Minibinder design against a YgiT-type zinc finger protein

The target was a YgiT-type zinc finger protein from Desulfobacterales.

Target sequence: MNCIFCQSEINDDDILKDGIDARVAGEKTFPLEYNCPECIHVWVTESCAGRFPLDPFFQDPERRITLSRCIRKLCEQNHDNRLQGPLSLQKLSYLWMKK

Starting binder sequence: GPSAEELKEIEKAEKILEAALDKLKKRLENLTLDNVLDIIDEKDRAEIFLAKSRLSKERKKEFFKQIDELDDQLSEFFARNQ

Computed backbone of the complex, before any changes:
């Protein structure tokens, strides 16, 4: 699969948590958590995984790449290079605003 | 059927969610760039708590509808501040 932010190839071994949207009776989504060569660590809420690909503002690949850089910086702020919790769509919008 | 302990947990979860959502609705009346992150964090915590609760599917759906309304208000705020 490809990273929803930077489009880097993500191998099966890098998938940490498969996507299931509890809001839509277990409909399969993008993986909720995975390692990414550019973002370092991607972790999103179930709602975000379902809605981010359809969000009109973030359809723009350049905006997705900008978010990738924001996520990388957020990971780098932590001693383990990991996000401390899942990002919602609203949290991604906040990161965009503060980029 | 659910045990007396399960019913007590469900009642407690409902009260927690009702209070959290009422607080969020009031905070959203005064949404600013300075408080938006705290409000998003509170909303995200309430959503995670709801998803993990033992509330019925129907009751969860009702609370998720309220959370979706809060998410819409947050999205409108970001659209105005782009």
């Amino acid at each position: 699969m490809n990273c929803i932010f930077c489009q880097s190839e993500i191998n099966d071994d890098d998938i940490l948590k498969d996507g299931i949207d509890a809001r839509v009776a277990g409909e399969k989504t993008f993986p909720l958590e995975y390692n990414c060569p550019e973002c370092i660590h991607v972790w999103v809420t179930e709602s975000c995984a379902g809605r981010f690909p359809l969000d009109p503002f973030f359809q723009d690949p350049e905006r997705r790449i900008t978010l990738s850089r924001c996520i990388r910086k957020l990971c780098e702020q932590n001693h383990d290079n990991r996000l401390q919790g899942p990002l919602s769509l609203q949290k991604l919008s906040y990161l965009w605003m503060k980029k | 059927g659910p045990s007396a302990e399960e019913l007590k947990e469900i009642e407690k979860a409902e009260k927690i969610l009702e209070a959290a959502l009422d607080k969020l609705k009031k905070r959203l009346e005064n949404l600013t760039l300075d408080n938006v992150l705290d409000i998003i964090d509170e909303k995200d915590r309430a959503e995670i708590f709801l998803a993990k609760s033992r509330l019925s599917k129907e009751r969860k759906k009702e609370f998720f509808k309220q959370i979706d309304e809060l998410d819409d208000q947050l999205s409108e705020f970001f659209a105005r501040n782009q």

All structures and outcomes here were computed predictions, not laboratory measurements.

Candidate 1. V36A/L37I altered helix 2 of the binder, where Val36 rested against target Tyr94, and Leu37 against Lys91 and Tyr94. The change seemed to hurt predicted binding badly. Ala36 made no lasting contact, Ile37 kept only Tyr94, and binder Gln82 left target Phe57. Reduced coverage of Tyr94 and Lys91 probably contributed.

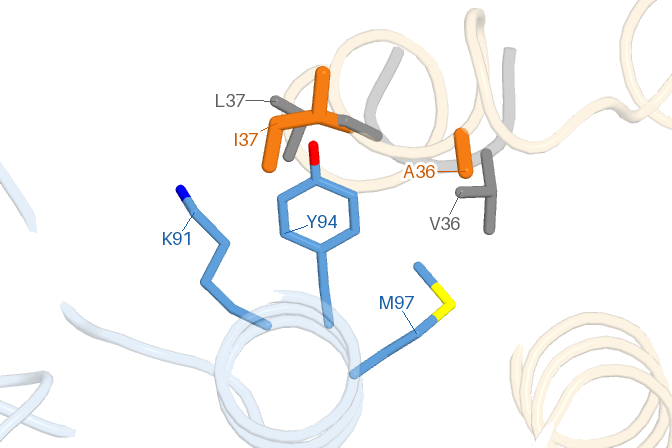
V36A/L37I near target Lys91, Tyr94 and Met97, with old side chains gray, new ones orange and target residues blue. The close-ups each come from a single predicted structure, whose polar contacts are dashed; the text goes by what most predictions agree on, which may be fewer bonds.

Candidate 2. F64V replaced a helix 3 residue lying against target Arg23. Predicted affinity stayed about level, and the starting design was retained. Val64 still met Arg23, suggesting that an aromatic ring was unnecessary there.

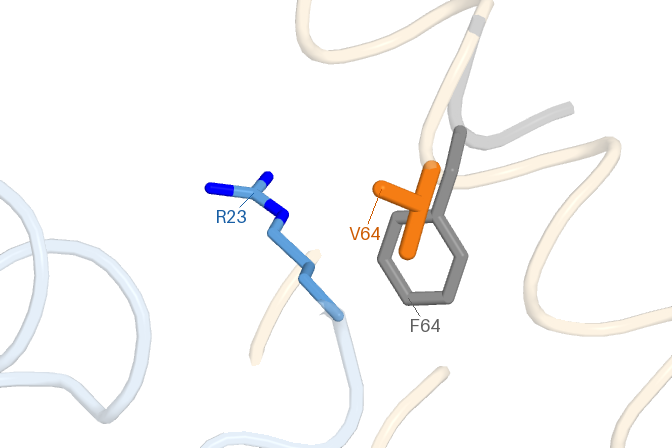
F64V beside target Arg23.

Candidate 3. In D44H/L74A, Asp44 of helix 2 had hydrogen-bonded to target Ser88, and Leu74 of helix 3 had contacted target Gln90. Following these replacements, the modelled complex was far less stable. No reliable binding arrangement emerged; disturbing either contact could have been responsible.

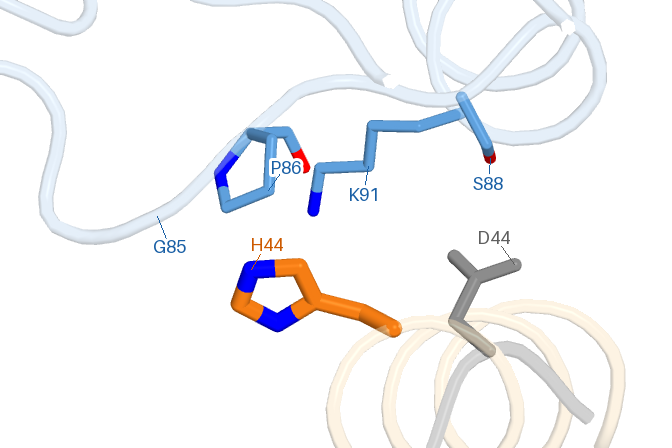
D44H near target Pro86, Ser88 and Lys91.

Candidate 4. L37E put an acid in place of the leucine touching target Lys91 and Tyr94. Relative to the starting design, this gave a better predicted binder, which became the best design so far. Glu37 formed a salt bridge with Lys91 and a hydrogen bond to Tyr94 while still lying against it. Glutamate probably suited the site because its carbon stem preserved packing and its carboxylate added polar interactions.

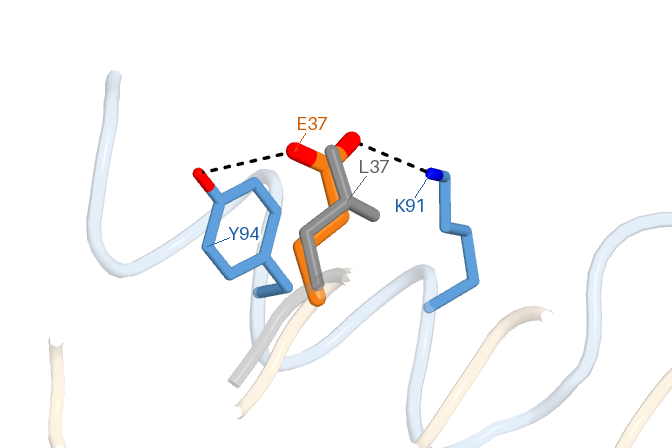
L37E beside target Lys91 and Tyr94.

Candidate 5. K43R/E47K changed helix 2, where Lys43 hydrogen-bonded to target Gln90 and Glu47 grazed target Ser47. The change seemed very harmful to predicted binding. Arg43 bonded to both Ser88 and Gln90, but Lys47 found no stable partner and the binder shifted. Binder Asp71 left Gln90, and binder Asp68 lost the salt bridge it had been making with target Arg51. These losses probably outweighed the added hydrogen bond.

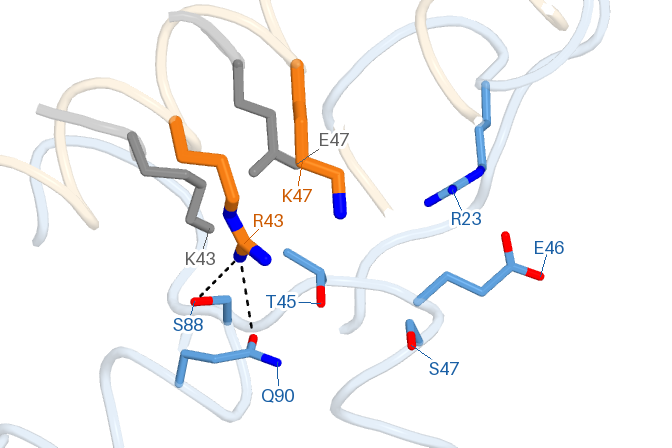
K43R/E47K near target Ser47, Ser88 and Gln90.

Candidate 6. F64M/S75D/F78L lay along helix 3. Phe64 had contacted target Arg23, Ser75 had brushed Gln90, and Phe78 had covered Ser93, Tyr94 and Met97. Predicted affinity increased, and all three replacements were carried forward. Met64 only skimmed Arg23, but Asp75 formed a salt bridge with Arg51 and lay against Gln90, hydrogen-bonding to it. Leu78 kept the phenylalanine's partners and added Gln90. Charge pairing and a closer fit were both plausible reasons, though neither was tested alone.

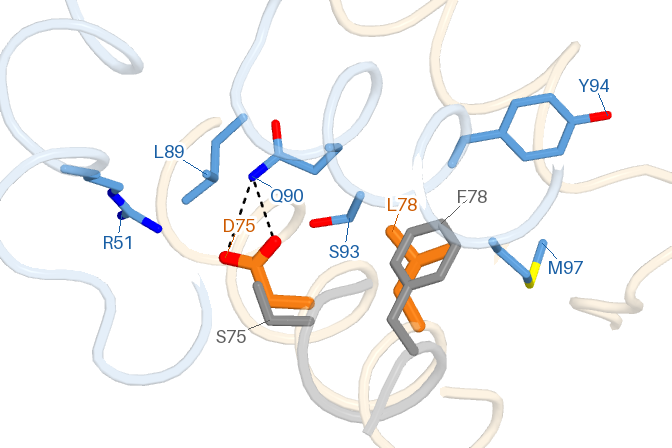
S75D/F78L near target Arg51, Gln90, Ser93, Tyr94 and Met97.

Candidate 7. E37D/D44A/M64N replaced the glutamate bound to target Lys91 and Tyr94, the aspartate bound to Ser88, and the methionine skimming Arg23. The resulting complex was predicted to be much less stable. Asp37 kept the salt bridge and packing but lost the hydrogen bond to Tyr94, probably through its shorter reach. Ala44 could not hydrogen-bond through its side chain, and Asn64 had no consistent partner. Binder Asp72 also lost its salt bridge with target Arg51, and binder Gln82 left Phe57.

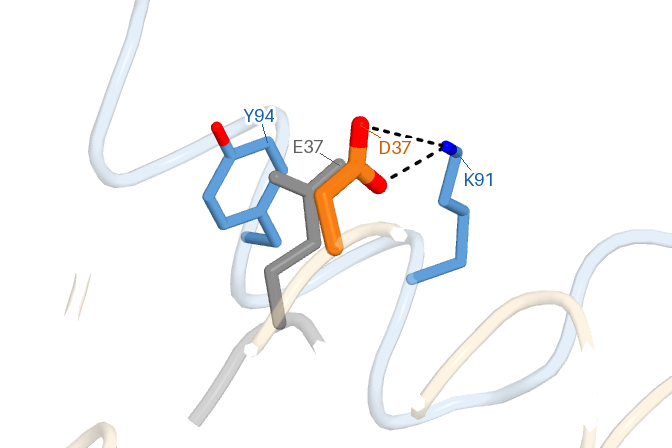
E37D beside target Lys91 and Tyr94.

Candidate 8. In I40E/D71L, Ile40 of helix 2 had nestled against target Gln90 and Lys91, and Asp71 of helix 3 against Gln90. Compared with the best design so far, this was a far poorer predicted binder. The model could not place it with confidence. Putting a charge into the nonpolar contact at position 40 may have been costly, as may losing polarity at 71.

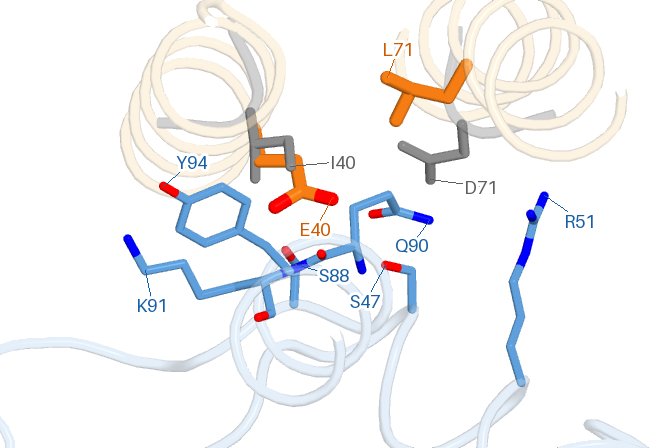
I40E/D71L laid onto the earlier design's pose, near target Arg51, Gln90 and Lys91.

Candidate 9. K61L/D71Y/L74Q changed helix 3, where Lys61 had no regular partner and both Asp71 and Leu74 touched target Gln90. The change seemed to weaken predicted binding greatly. Leu61 grazed target Ala22 and Arg23, and Tyr71 stayed on Gln90, but Gln74 disengaged and binder Leu78 lost Gln90 too. Looser packing around that glutamine was a likely cause.

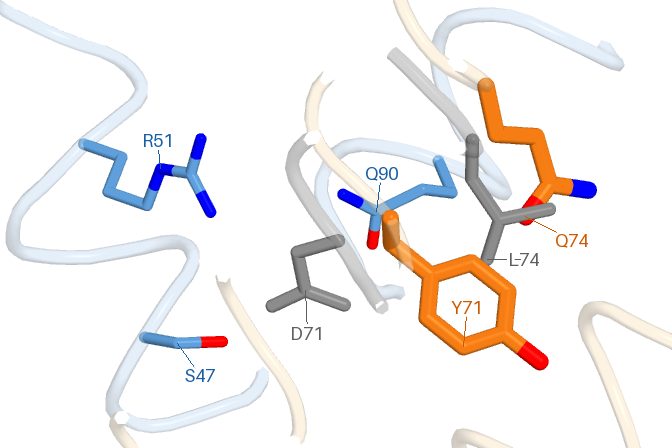
D71Y/L74Q near target Ser47, Arg51 and Gln90.

Candidate 10. K43R/D44F/D71N replaced Lys43 and Asp71, both in contact with target Gln90, and Asp44, the partner of Ser88. Expected affinity fell steeply. No dependable complex was found. Phenylalanine could not reproduce the Asp44 hydrogen bond, a possible cause that remained entangled with the other replacements.

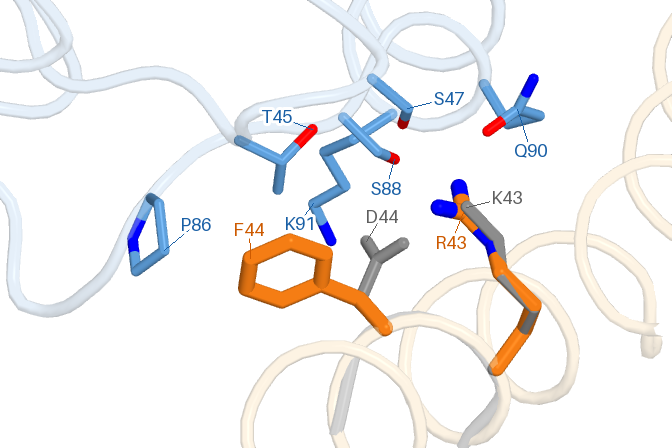
K43R/D44F laid onto the earlier design's pose, near target Pro86, Ser88 and Gln90.

Candidate 11. In L33M/E47Q/L74F, loop residue Leu33 had touched target Met97, Glu47 was by then hydrogen-bonded to target Ser47, and Leu74 had met Gln90. With these replacements, the modelled complex was less stable. Met33 added Tyr94, but Gln47 lost its bond. Phe74 stayed on Gln90 while binder Asp75 and Leu78 lost their packing there, perhaps crowded by the ring. The salt bridge from binder Asp72 to target Arg51 also disappeared.

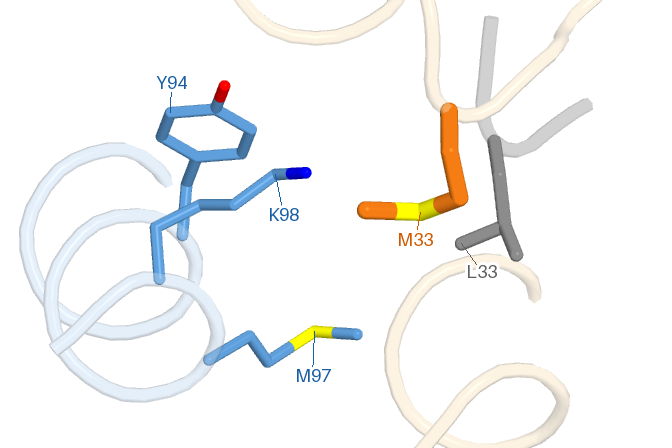
L33M near target Tyr94, Met97 and Lys98.

Candidate 12. E37M/D75E/L78I replaced Glu37 at target Lys91 and Tyr94, Asp75 at Arg51 and Gln90, and Leu78 at Gln90, Ser93, Tyr94 and Met97. Against the best design so far, this made a poorer predicted binder. Met37 kept only packing, Glu75 gave up Arg51 while gaining Leu89 and Ser93, and Ile78 lost Tyr94. Binder Gln82 left Phe57. New salt bridges, from binder Asp44 to Lys91 and binder Asp71 to Arg51, apparently did not make up for the weaker hold on Tyr94 and the other losses.

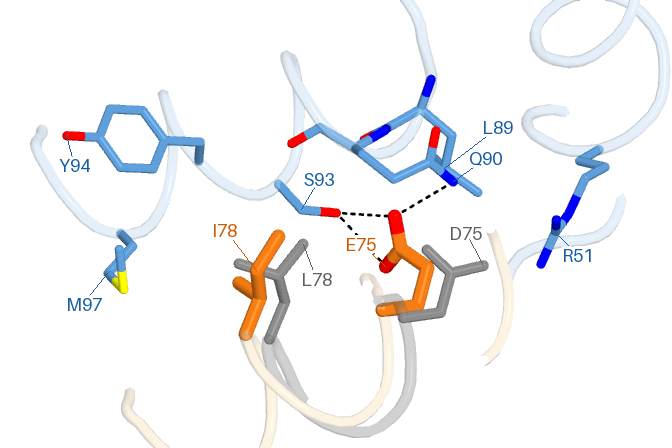
D75E/L78I near target Arg51, Leu89, Gln90, Ser93 and Tyr94.

Candidate 13. D71L/L78I changed two helix 3 residues touching target Gln90, with Leu78 also spanning Ser93, Tyr94 and Met97. The change seemed to hurt predicted binding. Leu71 hardly reached Gln90, and Ile78 retained only that residue. Binder Ile40 gained Tyr94, but binder Asp68 and Asp72 lost their salt bridges with target Arg51, and Asp75 its packing with Gln90. Isoleucine, branching nearer the backbone, again appeared to fit position 78 less well than leucine.

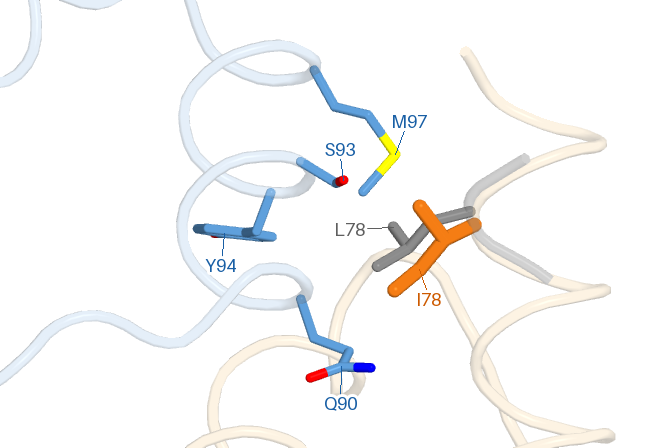
L78I near target Gln90, Ser93, Tyr94 and Met97.

Candidate 14. R45N/K61E replaced residues in helices 2 and 3 that had no lasting target contact. Predicted affinity stayed essentially put, and the replacements were not kept. Neither new side chain engaged the target, which probably explained the tolerance.

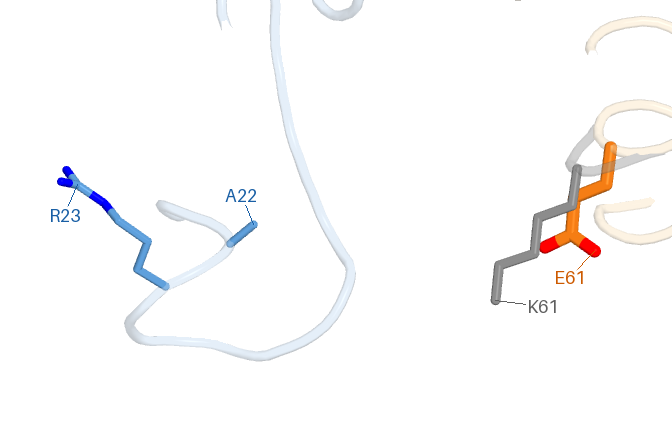
K61E near target Ala22 and Arg23.

Candidate 15. In E37D/K43Q/L78K, Glu37 had held target Lys91 and Tyr94, Lys43 had bonded to Gln90, and Leu78 had lain along the target helix from Gln90 to Met97. Following these replacements, the complex was predicted to be far less stable. Its geometry was uncertain. A charged lysine probably suited the surface at Tyr94 and Met97 poorly, although the shorter side chains at 37 and 43 may also have mattered.

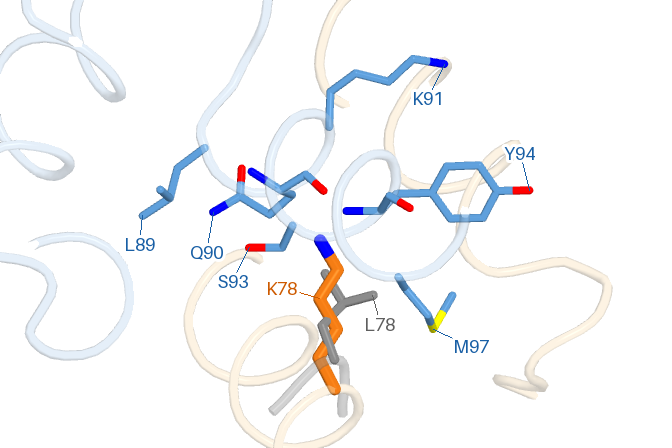
L78K laid onto the earlier design's pose, near target Gln90, Tyr94 and Met97.

Candidate 16. E47I/Q82S replaced the glutamate bonded to target Ser47 and the terminal loop glutamine resting on target Phe57. Relative to the best design so far, the predicted binder was much poorer. No convincing placement emerged. Isoleucine could not supply the hydrogen bond and serine had less reach, but these contacts did not clearly explain so large a loss.

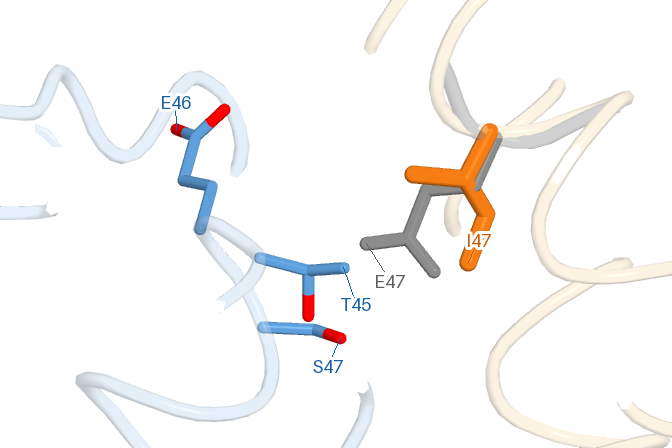
E47I laid onto the earlier design's pose, near target Thr45, Glu46 and Ser47.

Candidate 17. V36Q/E47S/Q82L changed the residues meeting target Tyr94, Ser47 and Phe57, respectively. The change seemed to damage predicted binding severely. The model settled on no trustworthy arrangement. A larger, polar residue at 36 may have fitted Tyr94 badly, and Ser47 of the binder may have fallen short of the glutamate's partner.

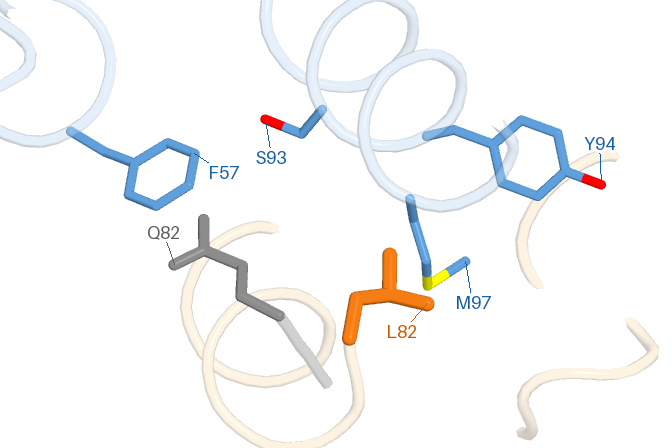
Q82L laid onto the earlier design's pose, near target Phe57, Tyr94 and Met97.

Candidate 18. D71N/N81H altered helix 3, where Asp71 lay against target Gln90 and Asn81 brushed target Met97. Predicted affinity rose, and both replacements were kept. Asn71 and His81 made the same contacts as their predecessors, while binder Ile40 gained Tyr94 and binder Asp72 lost its salt bridge with Arg51. The contacts offered no clear explanation. D71N had also been in candidate 10, so its value either depended on its companions or was masked there.

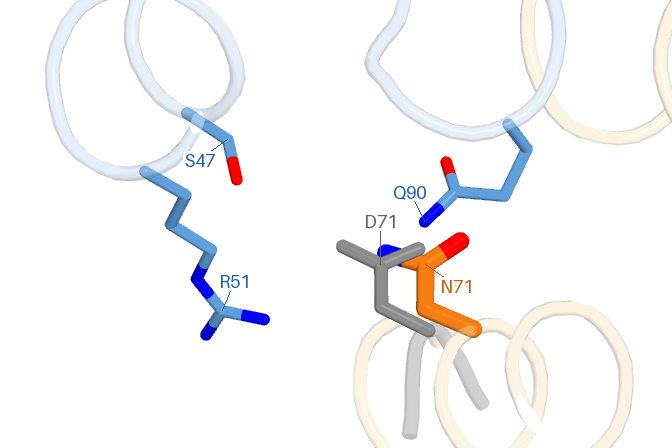
D71N near target Ser47, Arg51 and Gln90.

Candidate 18 was the best design overall, predicted to bind far better than the start, with a confidently modelled interface. It carried L37E/F64M/D71N/S75D/F78L/N81H.

Final binder sequence: GPSAEELKEIEKAEKILEAALDKLKKRLENLTLDNVEDIIDEKDRAEIFLAKSRLSKERKKEFMKQIDELNDQLDEFLARHQ

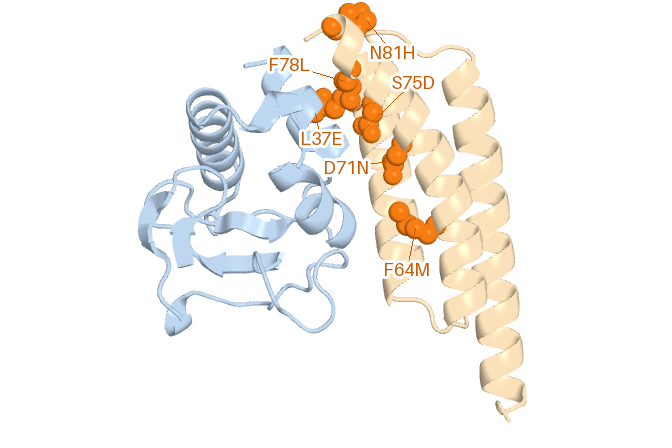
The final complex, with the target pale blue, the binder pale orange and side chains that differ from the start as orange spheres.

The predictions favored a binder that gripped the target helix from Gln90 to Met97. Glutamate at binder position 37, the only improvement tested alone, engaged both Lys91 and Tyr94, with binder Asp41 also pairing with Lys91. The favored nonpolar residues were Leu33 at target Met97, Val36 at Tyr94, Ile40 at Gln90, Lys91 and Tyr94, Leu74 at Gln90, and Leu78 along the whole stretch.

Polar side chains completed the interface: binder Lys43 and Asp75 hydrogen-bonded to target Gln90, with the small Asn71 alongside, Asp44 bonded to Ser88, and Asp68 paired with Arg51. Binder Ile48 rested on target Pro86, and Gln82 on Phe57. Positions 45, 61 and 64 appeared tolerant of the replacements tried in candidates 2 and 14.

The predictions disfavored shortening Glu37 or removing its charge, placing charges at 40 or 78, isoleucine at 78, and leucine or tyrosine at 71. Every candidate that replaced Val36, Lys43, Asp44, Glu47, Leu74 or Gln82 also fared worse. All these cautions came from combined replacements, so they applied less firmly to any single position.